# A nanobody against a PfkB family carbohydrate kinase

This site poses a problem of mixed chemistry: leucines and isoleucines on the target's strands lie among acidic and other polar side chains. A binder has to cover the greasy parts while giving partners to the polar groups it buries.

The target is a PfkB family carbohydrate kinase from Gammaproteobacteria, possibly just one domain of it: MDAGKQAGALVILNPAPWKPVEHALLRKVDLLTPNATEAGLMTGRRVDSLTAAAEAADVLHAQGARNVIINLGASGALLSEHGVKSPI

The starting binder is a 117-residue nanobody: EVQLVESGGGLVQPGGSLRLSCVGSGRLSDFLGVGWYRQAPGQEPEFLARIFYNGRTNYADSVKGRFTISRDLAKSTVYLQMDYLKPEDTAVYYCNAIERPTFRIAWGQGTQVTVSS

This is the structural model for those sequences.
Amino acid sequence: MDAGKQAGALVILNPAPWKPVEHALLRKVDLLTPNATEAGLMTGRRVDSLTAAAEAADVLHAQGARNVIINLGASGALLSEHGVKSPI
Amino acid sequence: EVQLVESGGGLVQPGGSLRLSCVGSGRLSDFLGVGWYRQAPGQEPEFLARIFYNGRTNYADSVKGRFTISRDLAKSTVYLQMDYLKPEDTAVYYCNAIERPTFRIAWGQGTQVTVSS
């Protein structure tokens, strides 16, 4: 069906609360886009600032996520690509 | 859907330079940013650099000082200047764009860079 599609077909996961078995699935996701509450639940950390989001992103990377955007609402968002952090 | 095309790859001797181009079908300012990755056989893709809609850049530590990302908004083109190339830089180089507000990622097809004496 998609014979002409290029490498890097996107898998985006908007996470719900999830447990350890889902870490294997996390490695297959190109971009994980949790909000602050979801990131907190996934990492066991309080995510209430860009600094805290950067720390949570590192936990998510350790769990297998390649690329993460943590949405902080009115405070903006944090993009982390293989650990390289960019406030957005 | 956004279309991206890489070019500029090829064979180069160690210590040489190449400039890669990534041409997009839309306005670059409409994306969150355009970045470069590379992938060697049997390895996961490696992030190299990104240039954001506001011109800010970010680089992986492994390429800081050797690679420079830039853009030409009028041509909808992002460049990766690669200097002091080493055999370990041999890989397929991909550009991608992060769309907003969806955060979907559009990938190019890749261009081969081979650094060999």

Residues are numbered sequentially along each chain, not by an antibody scheme. All structures and effects on binding are a prediction model's estimates, not measurements. Each variant is made from, and compared with, the best design so far, called the template. Mutations are always in the binder.

## The target's last strand and Ile69

Binder Phe52, in CDR2, rests on target Leu79, Ser86 and Ile88, while binder Asn58 hydrogen-bonds to Ser86 and the Lys85 backbone. Is Phe52His/Asn58Gln predicted to be enhancing, neutral or detrimental?

Detrimental. The model cannot place this variant reliably. Histidine may be too polar for the patch, or glutamine too long for those bonds.

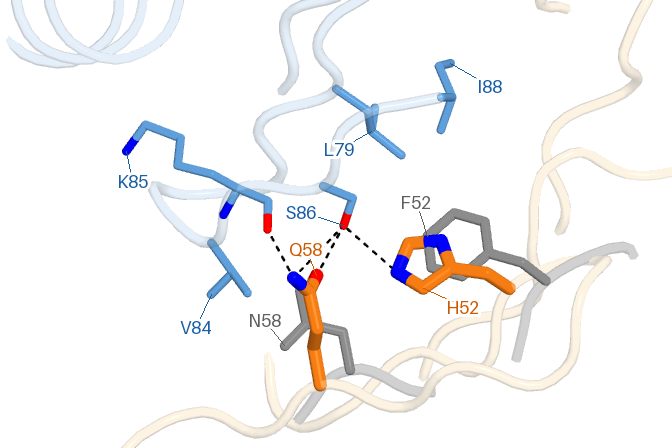
Asn58Gln and Phe52His near target Leu79, Lys85, Ser86 and Ile88, with old side chains gray, new ones orange and target residues blue. In every panel, a dashed line is a polar contact in that particular model; the description keeps to bonds found in a majority of the models.

Binder Leu32, in CDR1, meets target Ile88, and Phe103, in CDR3, meets target Ile69. In the model, does Leu32Ile/Phe52Leu/Phe103Leu tighten or loosen the complex?

It loosens it, and the binding position becomes uncertain. Shrinking both aromatic side chains at once may leave too little packing.

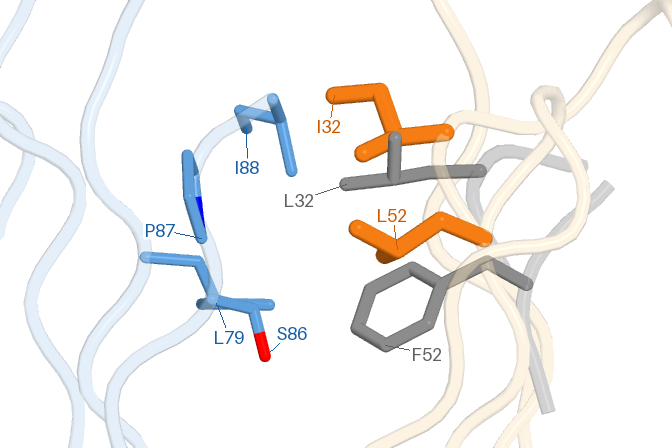
Phe52Leu and Leu32Ile near target Leu79, Ser86 and Ile88.

How does Leu32Ile/Phe52Arg, which changes both binder residues lying against target Ile88, compare with the template in predicted affinity?

It falls short, with no dependable placement. A charge on the hydrophobic patch is a plausible cause.

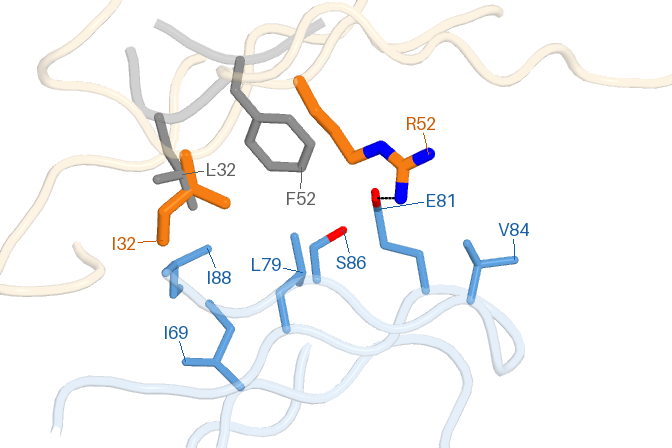
Phe52Arg and Leu32Ile near target Leu79, Glu81 and Ile88.

## The acidic patch and the CDR2 contacts

Binder Ile105, in CDR3, sits on target Leu10 and Leu31. Is Leu32Ile/Phe103Met/Ile105Arg, which also changes the partners of target Ile88 and Ile69, a predicted improvement or a regression?

A large improvement, and it becomes the template. Ile32 and Met103 keep their predecessors' contacts. Arg105 forms salt bridges with target Asp30 and Glu81 and lies along Leu31 and Asn67, though binder Pro45 loses a backbone hydrogen bond to target His82. Pairing with the acids probably helps, but no mutation is tested alone.

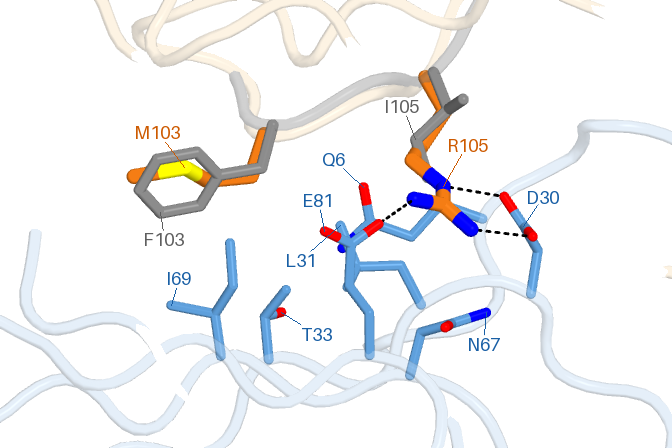
Ile105Arg and Phe103Met near target Asp30, Leu31, Ile69 and Glu81.

Binder Asn58 bonds to the target's last strand, Tyr59 grazes target Val84, and Arg105 bridges the acids. Is it true that Asn58Asp/Tyr59Asp/Arg105Leu leaves predicted binding unaffected?

No, it drops sharply, and no convincing complex emerges. Removing a positive charge and adding negative ones likely suits this acidic site poorly.

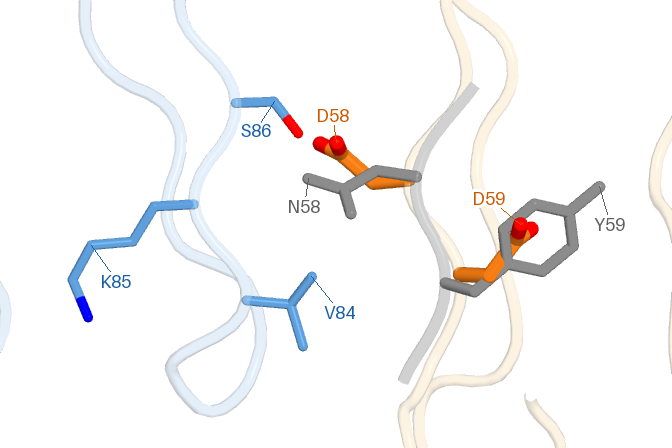
Asn58Asp and Tyr59Asp, overlaid on the template's pose, near target Val84, Lys85 and Ser86.

Binder Met103 covers target Ile69, and Arg105 pairs with target Asp30 and Glu81. How should the computed effect of Met103Leu/Arg105Leu be classed?

As detrimental. Leu103 touches target Thr33 and Ile69, and Leu105 touches Asp30 and Leu31. The salt bridges are gone, presumably leaving the acids short of partners.

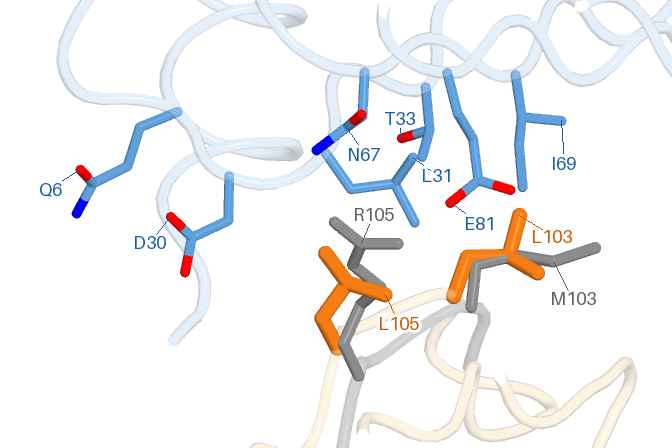
Arg105Leu and Met103Leu near target Asp30, Thr33, Ile69 and Glu81.

Binder Phe31, in CDR1, has no lasting contact, while Phe52 and Met103 cover target Leu79, Ile88 and Ile69. Does Phe31Leu/Phe52Leu/Met103Gly tighten or loosen the modelled complex?

It loosens it greatly, leaving the placement unresolved. Glycine offers Ile69 no side chain and may make CDR3 too flexible.

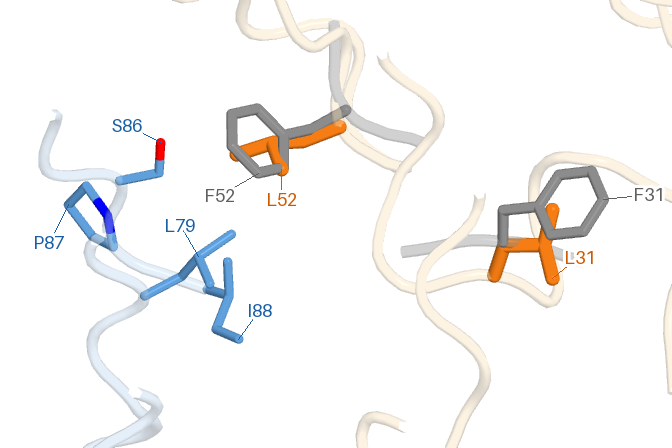
Phe52Leu and Phe31Leu near target Leu79, Ser86 and Ile88.

In CDR2, Arg56 hydrogen-bonds to the target's Pro87 backbone, and Tyr59 brushes target Val84. How does Arg56Tyr/Tyr59Phe compare in predicted affinity?

It matches the template closely, and the template stays. Tyr56 only skims target Ser86, and Phe59 still brushes Val84. The lost hydrogen bond seems dispensable.

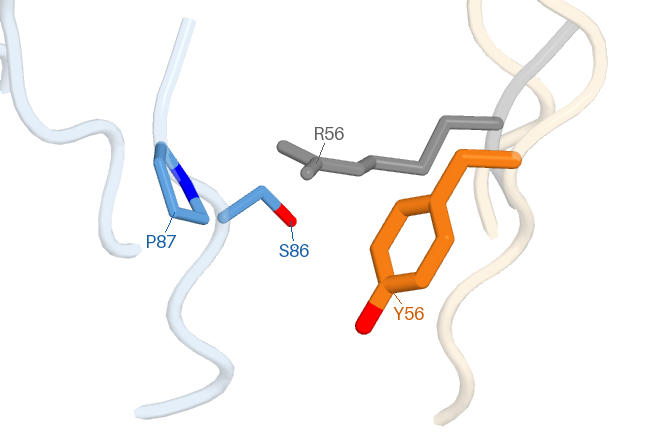
Arg56Tyr near target Ser86 and Pro87.

Binder Arg50, in CDR2, forms a salt bridge with target Glu81, Arg56 reaches Pro87, and Thr102, in CDR3, grazes Gln6. Is Arg50Tyr/Arg56Tyr/Thr102Val a modelled improvement or a regression?

A large regression, with no trustworthy pose. Since Tyr56 is tolerated in the previous variant, suspicion falls mainly on losing Arg50's salt bridge.

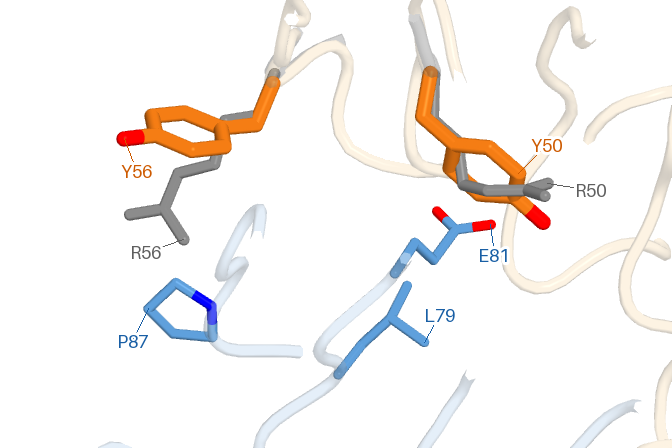
Arg56Tyr and Arg50Tyr, overlaid on the template's pose, near target Leu79, Glu81 and Pro87.

Binder Arg50 and Arg105 share target Glu81, and Phe52 covers Leu79 and Ile88. Would Arg50Tyr/Phe52Ile/Arg105Lys leave predicted binding unchanged?

No, it falls steeply, and the model settles on no clear arrangement. Replacing both arginines around Glu81 may be the cause.

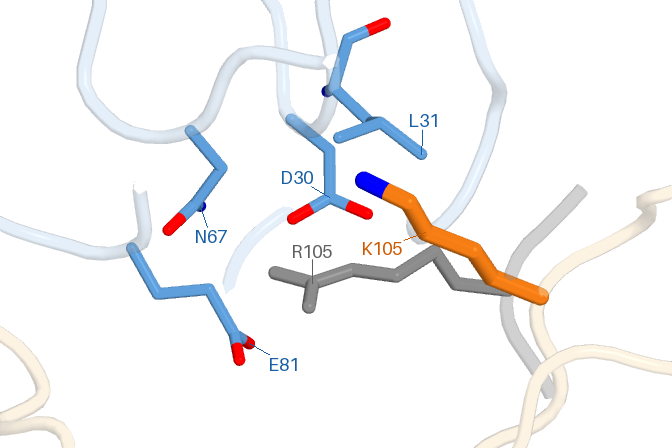
Arg105Lys, overlaid on the template's pose, near target Asp30, Leu31, Asn67 and Glu81.

Binder Phe52 spans target Leu79, Ser86 and Ile88, and Arg105 bridges Asp30 and Glu81. Is Phe52Leu/Arg105Tyr enhancing, neutral or detrimental in the model?

Enhancing, and this is the new template. Leu52 keeps only the Ile88 contact. Tyr105 lies against target Asp30, Leu31 and Asn67 and hydrogen-bonds to Glu81, while binder Trp107 gains a hydrogen bond to Asp30. Neutral donors can apparently satisfy these acids too.

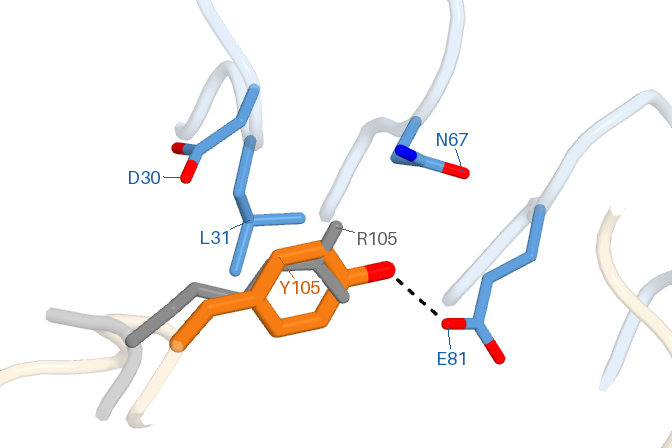
Arg105Tyr near target Asp30, Leu31, Asn67 and Glu81.

Binder Tyr59 skims target Val84, and Tyr105 bonds to Glu81. Does Tyr59Met/Tyr105Lys tighten or loosen the computed complex?

It loosens it markedly. Met59 still skims Val84, and Lys105 forms salt bridges with both acids and touches target Leu31. Charge pairing is evidently not enough; slender lysine may fill the space less well than a flat ring or guanidinium group.

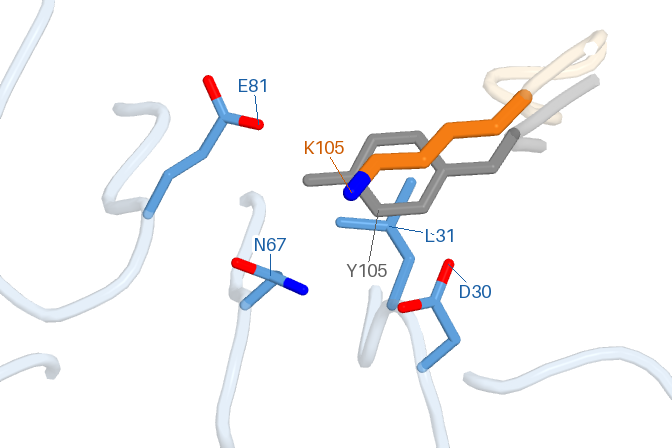
Tyr105Lys near target Asp30, Leu31, Asn67 and Glu81.

## The surface around Ile69, Leu79 and Ile88

Binder Arg56 now only grazes target Pro87, while CDR3's Ile98 and Met103 rest on Leu79 and Ile69. How does Arg56Leu/Ile98Trp/Met103Leu compare in predicted affinity?

It falls far short and cannot be positioned with confidence. Tryptophan may be too bulky beside Leu79.

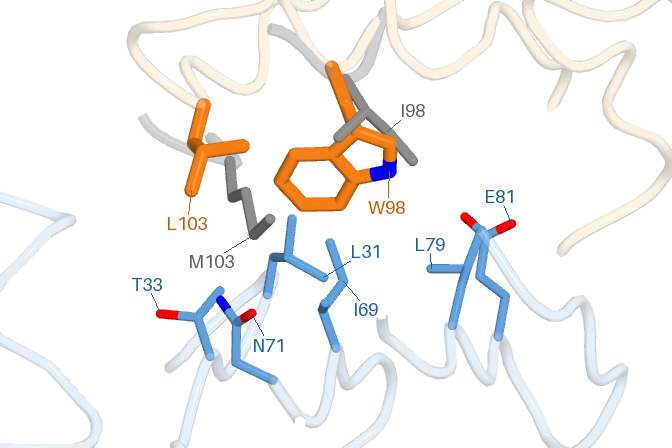
Ile98Trp and Met103Leu, overlaid on the template's pose, near target Ile69 and Leu79.

Binder Phe31 makes no stable contact, Met103 meets target Ile69, and Tyr105 bonds to Glu81. Is Phe31Leu/Met103Leu/Tyr105Leu a predicted improvement or a regression?

A large regression. Binder Leu31 stays clear of the target, Leu103 touches Thr33 and Ile69, and Leu105 touches target Asp30 and Leu31. Leucine cannot bond to Glu81, which again seems costly.

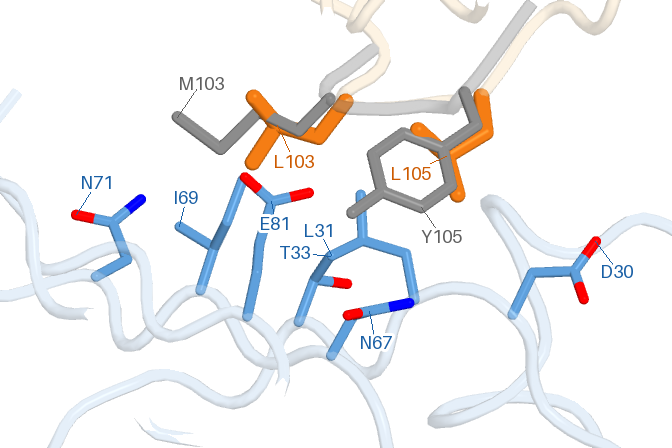
Tyr105Leu and Met103Leu near target Asp30, Thr33, Ile69 and Glu81.

Binder Ile32 contacts target Ile88, Arg50 pairs with Glu81, and Arg56 brushes Pro87. Is modelled binding unaffected by Ile32Tyr/Arg50Gly/Arg56Lys?

No, it drops heavily, with no reliable pose. Losing Arg50 is again a likely cause, though tyrosine might also crowd Ile88.

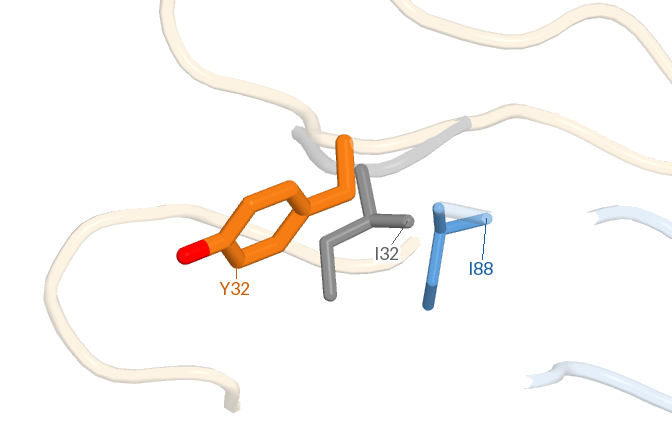
Ile32Tyr, overlaid on the template's pose, near target Ile88.

Binder Arg56 skims target Pro87, Asn58 engages Val84, Lys85 and Ser86, and Ile98 meets Leu79. How should the predicted effect of Arg56Met/Asn58Ser/Ile98Met be classed?

As strongly detrimental. Met56 has no regular contact, and Ser58 keeps only the Ser86 bond. Met98 reaches target Ile69 as well as Leu79, and binder Tyr94 meets target Met1. These gains may not offset the shorter serine's lost hold on the strand.

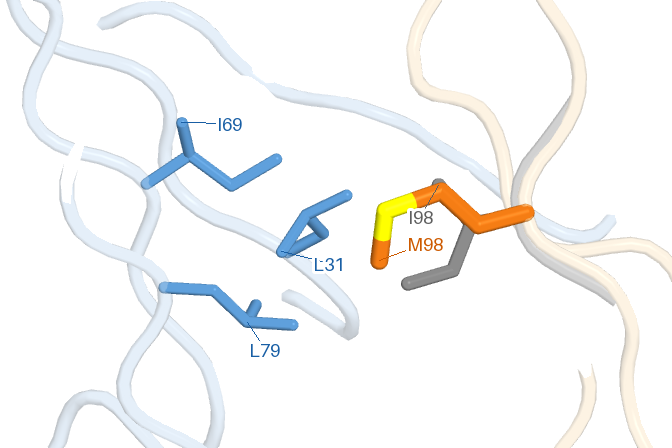
Ile98Met near target Leu31, Ile69 and Leu79, with the old binder overlaid on the new pose.

Binder Phe31 has no settled contact, Met103 covers target Ile69, and Tyr105 lies over Asp30, Leu31 and Asn67 and bonds to Glu81. Does Phe31Leu/Met103Glu/Tyr105Arg tighten or loosen the modelled complex?

It tightens it and becomes the template. Binder Leu31 stays uninvolved. Glu103 lies on target Thr33 and Ile69 and hydrogen-bonds to Asn71. Arg105 restores both salt bridges, while binder Trp107 loses its Asp30 bond. The earlier Phe31Leu/Met103Leu/Tyr105Leu differs only at 103 and 105, suggesting that polar groups at one or both matter.

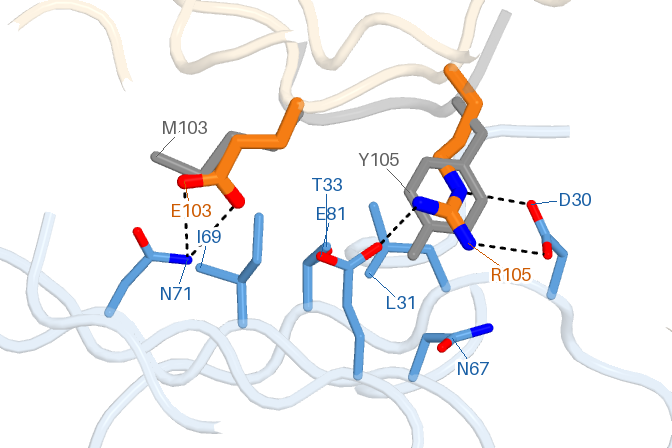
Tyr105Arg and Met103Glu near target Asp30, Ile69, Asn71 and Glu81.

Binder Leu52 rests on target Ile88, its neighbor Tyr53 grazes the same residue, and Thr102 brushes target Asp2. How does Leu52Phe/Tyr53Leu/Thr102Val compare in predicted affinity?

It falls short. Phe52 regains Leu79 and Ser86, and binder Arg56 bonds to the Pro87 backbone again, while Leu53 and Val102 have no persistent contact. The contacts do not explain the decline.

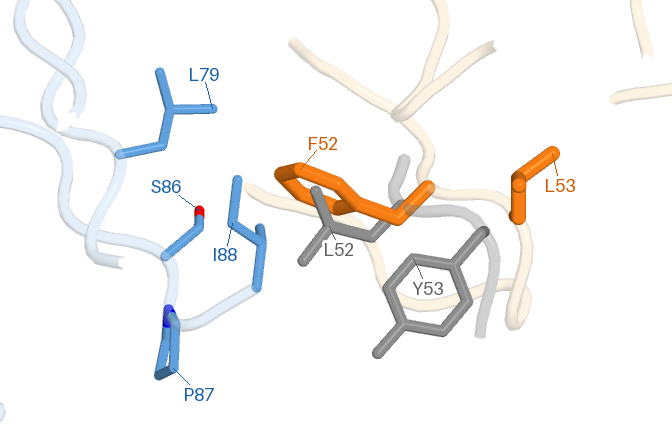
Leu52Phe and Tyr53Leu near target Leu79, Ser86 and Ile88.

## What this target wants

The best design carries Phe31Leu/Leu32Ile/Phe52Leu/Phe103Glu/Ile105Arg. It is predicted to bind far better than the start, with a confidently modelled interface.

Its sequence is: EVQLVESGGGLVQPGGSLRLSCVGSGRLSDLIGVGWYRQAPGQEPEFLARILYNGRTNYADSVKGRFTISRDLAKSTVYLQMDYLKPEDTAVYYCNAIERPTERRAWGQGTQVTVSS

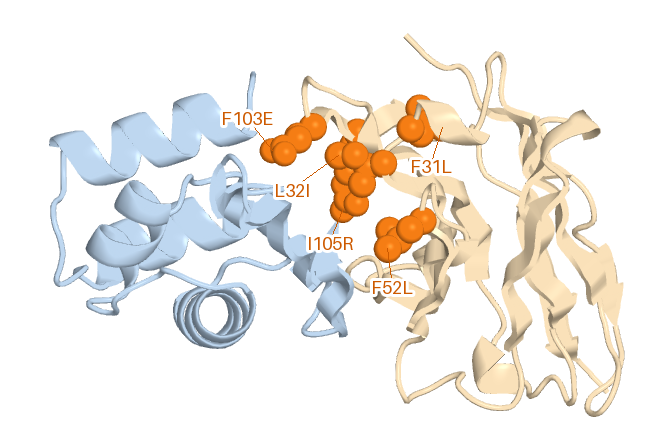
The whole final complex, with the target pale blue, the binder pale orange and side chains that differ from the start as orange spheres.

The predictions favor arginine at binder position 50 against target Glu81, and arginine or tyrosine at 105, where a broad side chain can cover target Leu31 and bond to the acidic patch. They favor moderate hydrophobic side chains at 32 and 52 for Ile88 and at 98 for Leu79, and asparagine at 58 for the Lys85 backbone and Ser86. At 103, glutamate both covers Ile69 and reaches Asn71. Binder position 56 appears more forgiving.

The framework also contributes, though it is never varied: Tyr37 bonds to target Asn67 and Glu81, Glu44 pairs with Arg66, and Phe47 lies on Glu81, His82 and Val84.

The predictions disfavor variants that replace Arg50 or Asn58, or carry leucine or lysine at 105, histidine or arginine at 52, glycine at 103, or large rings at 32 or 98. Every variant combines mutations, so these preferences remain inferences.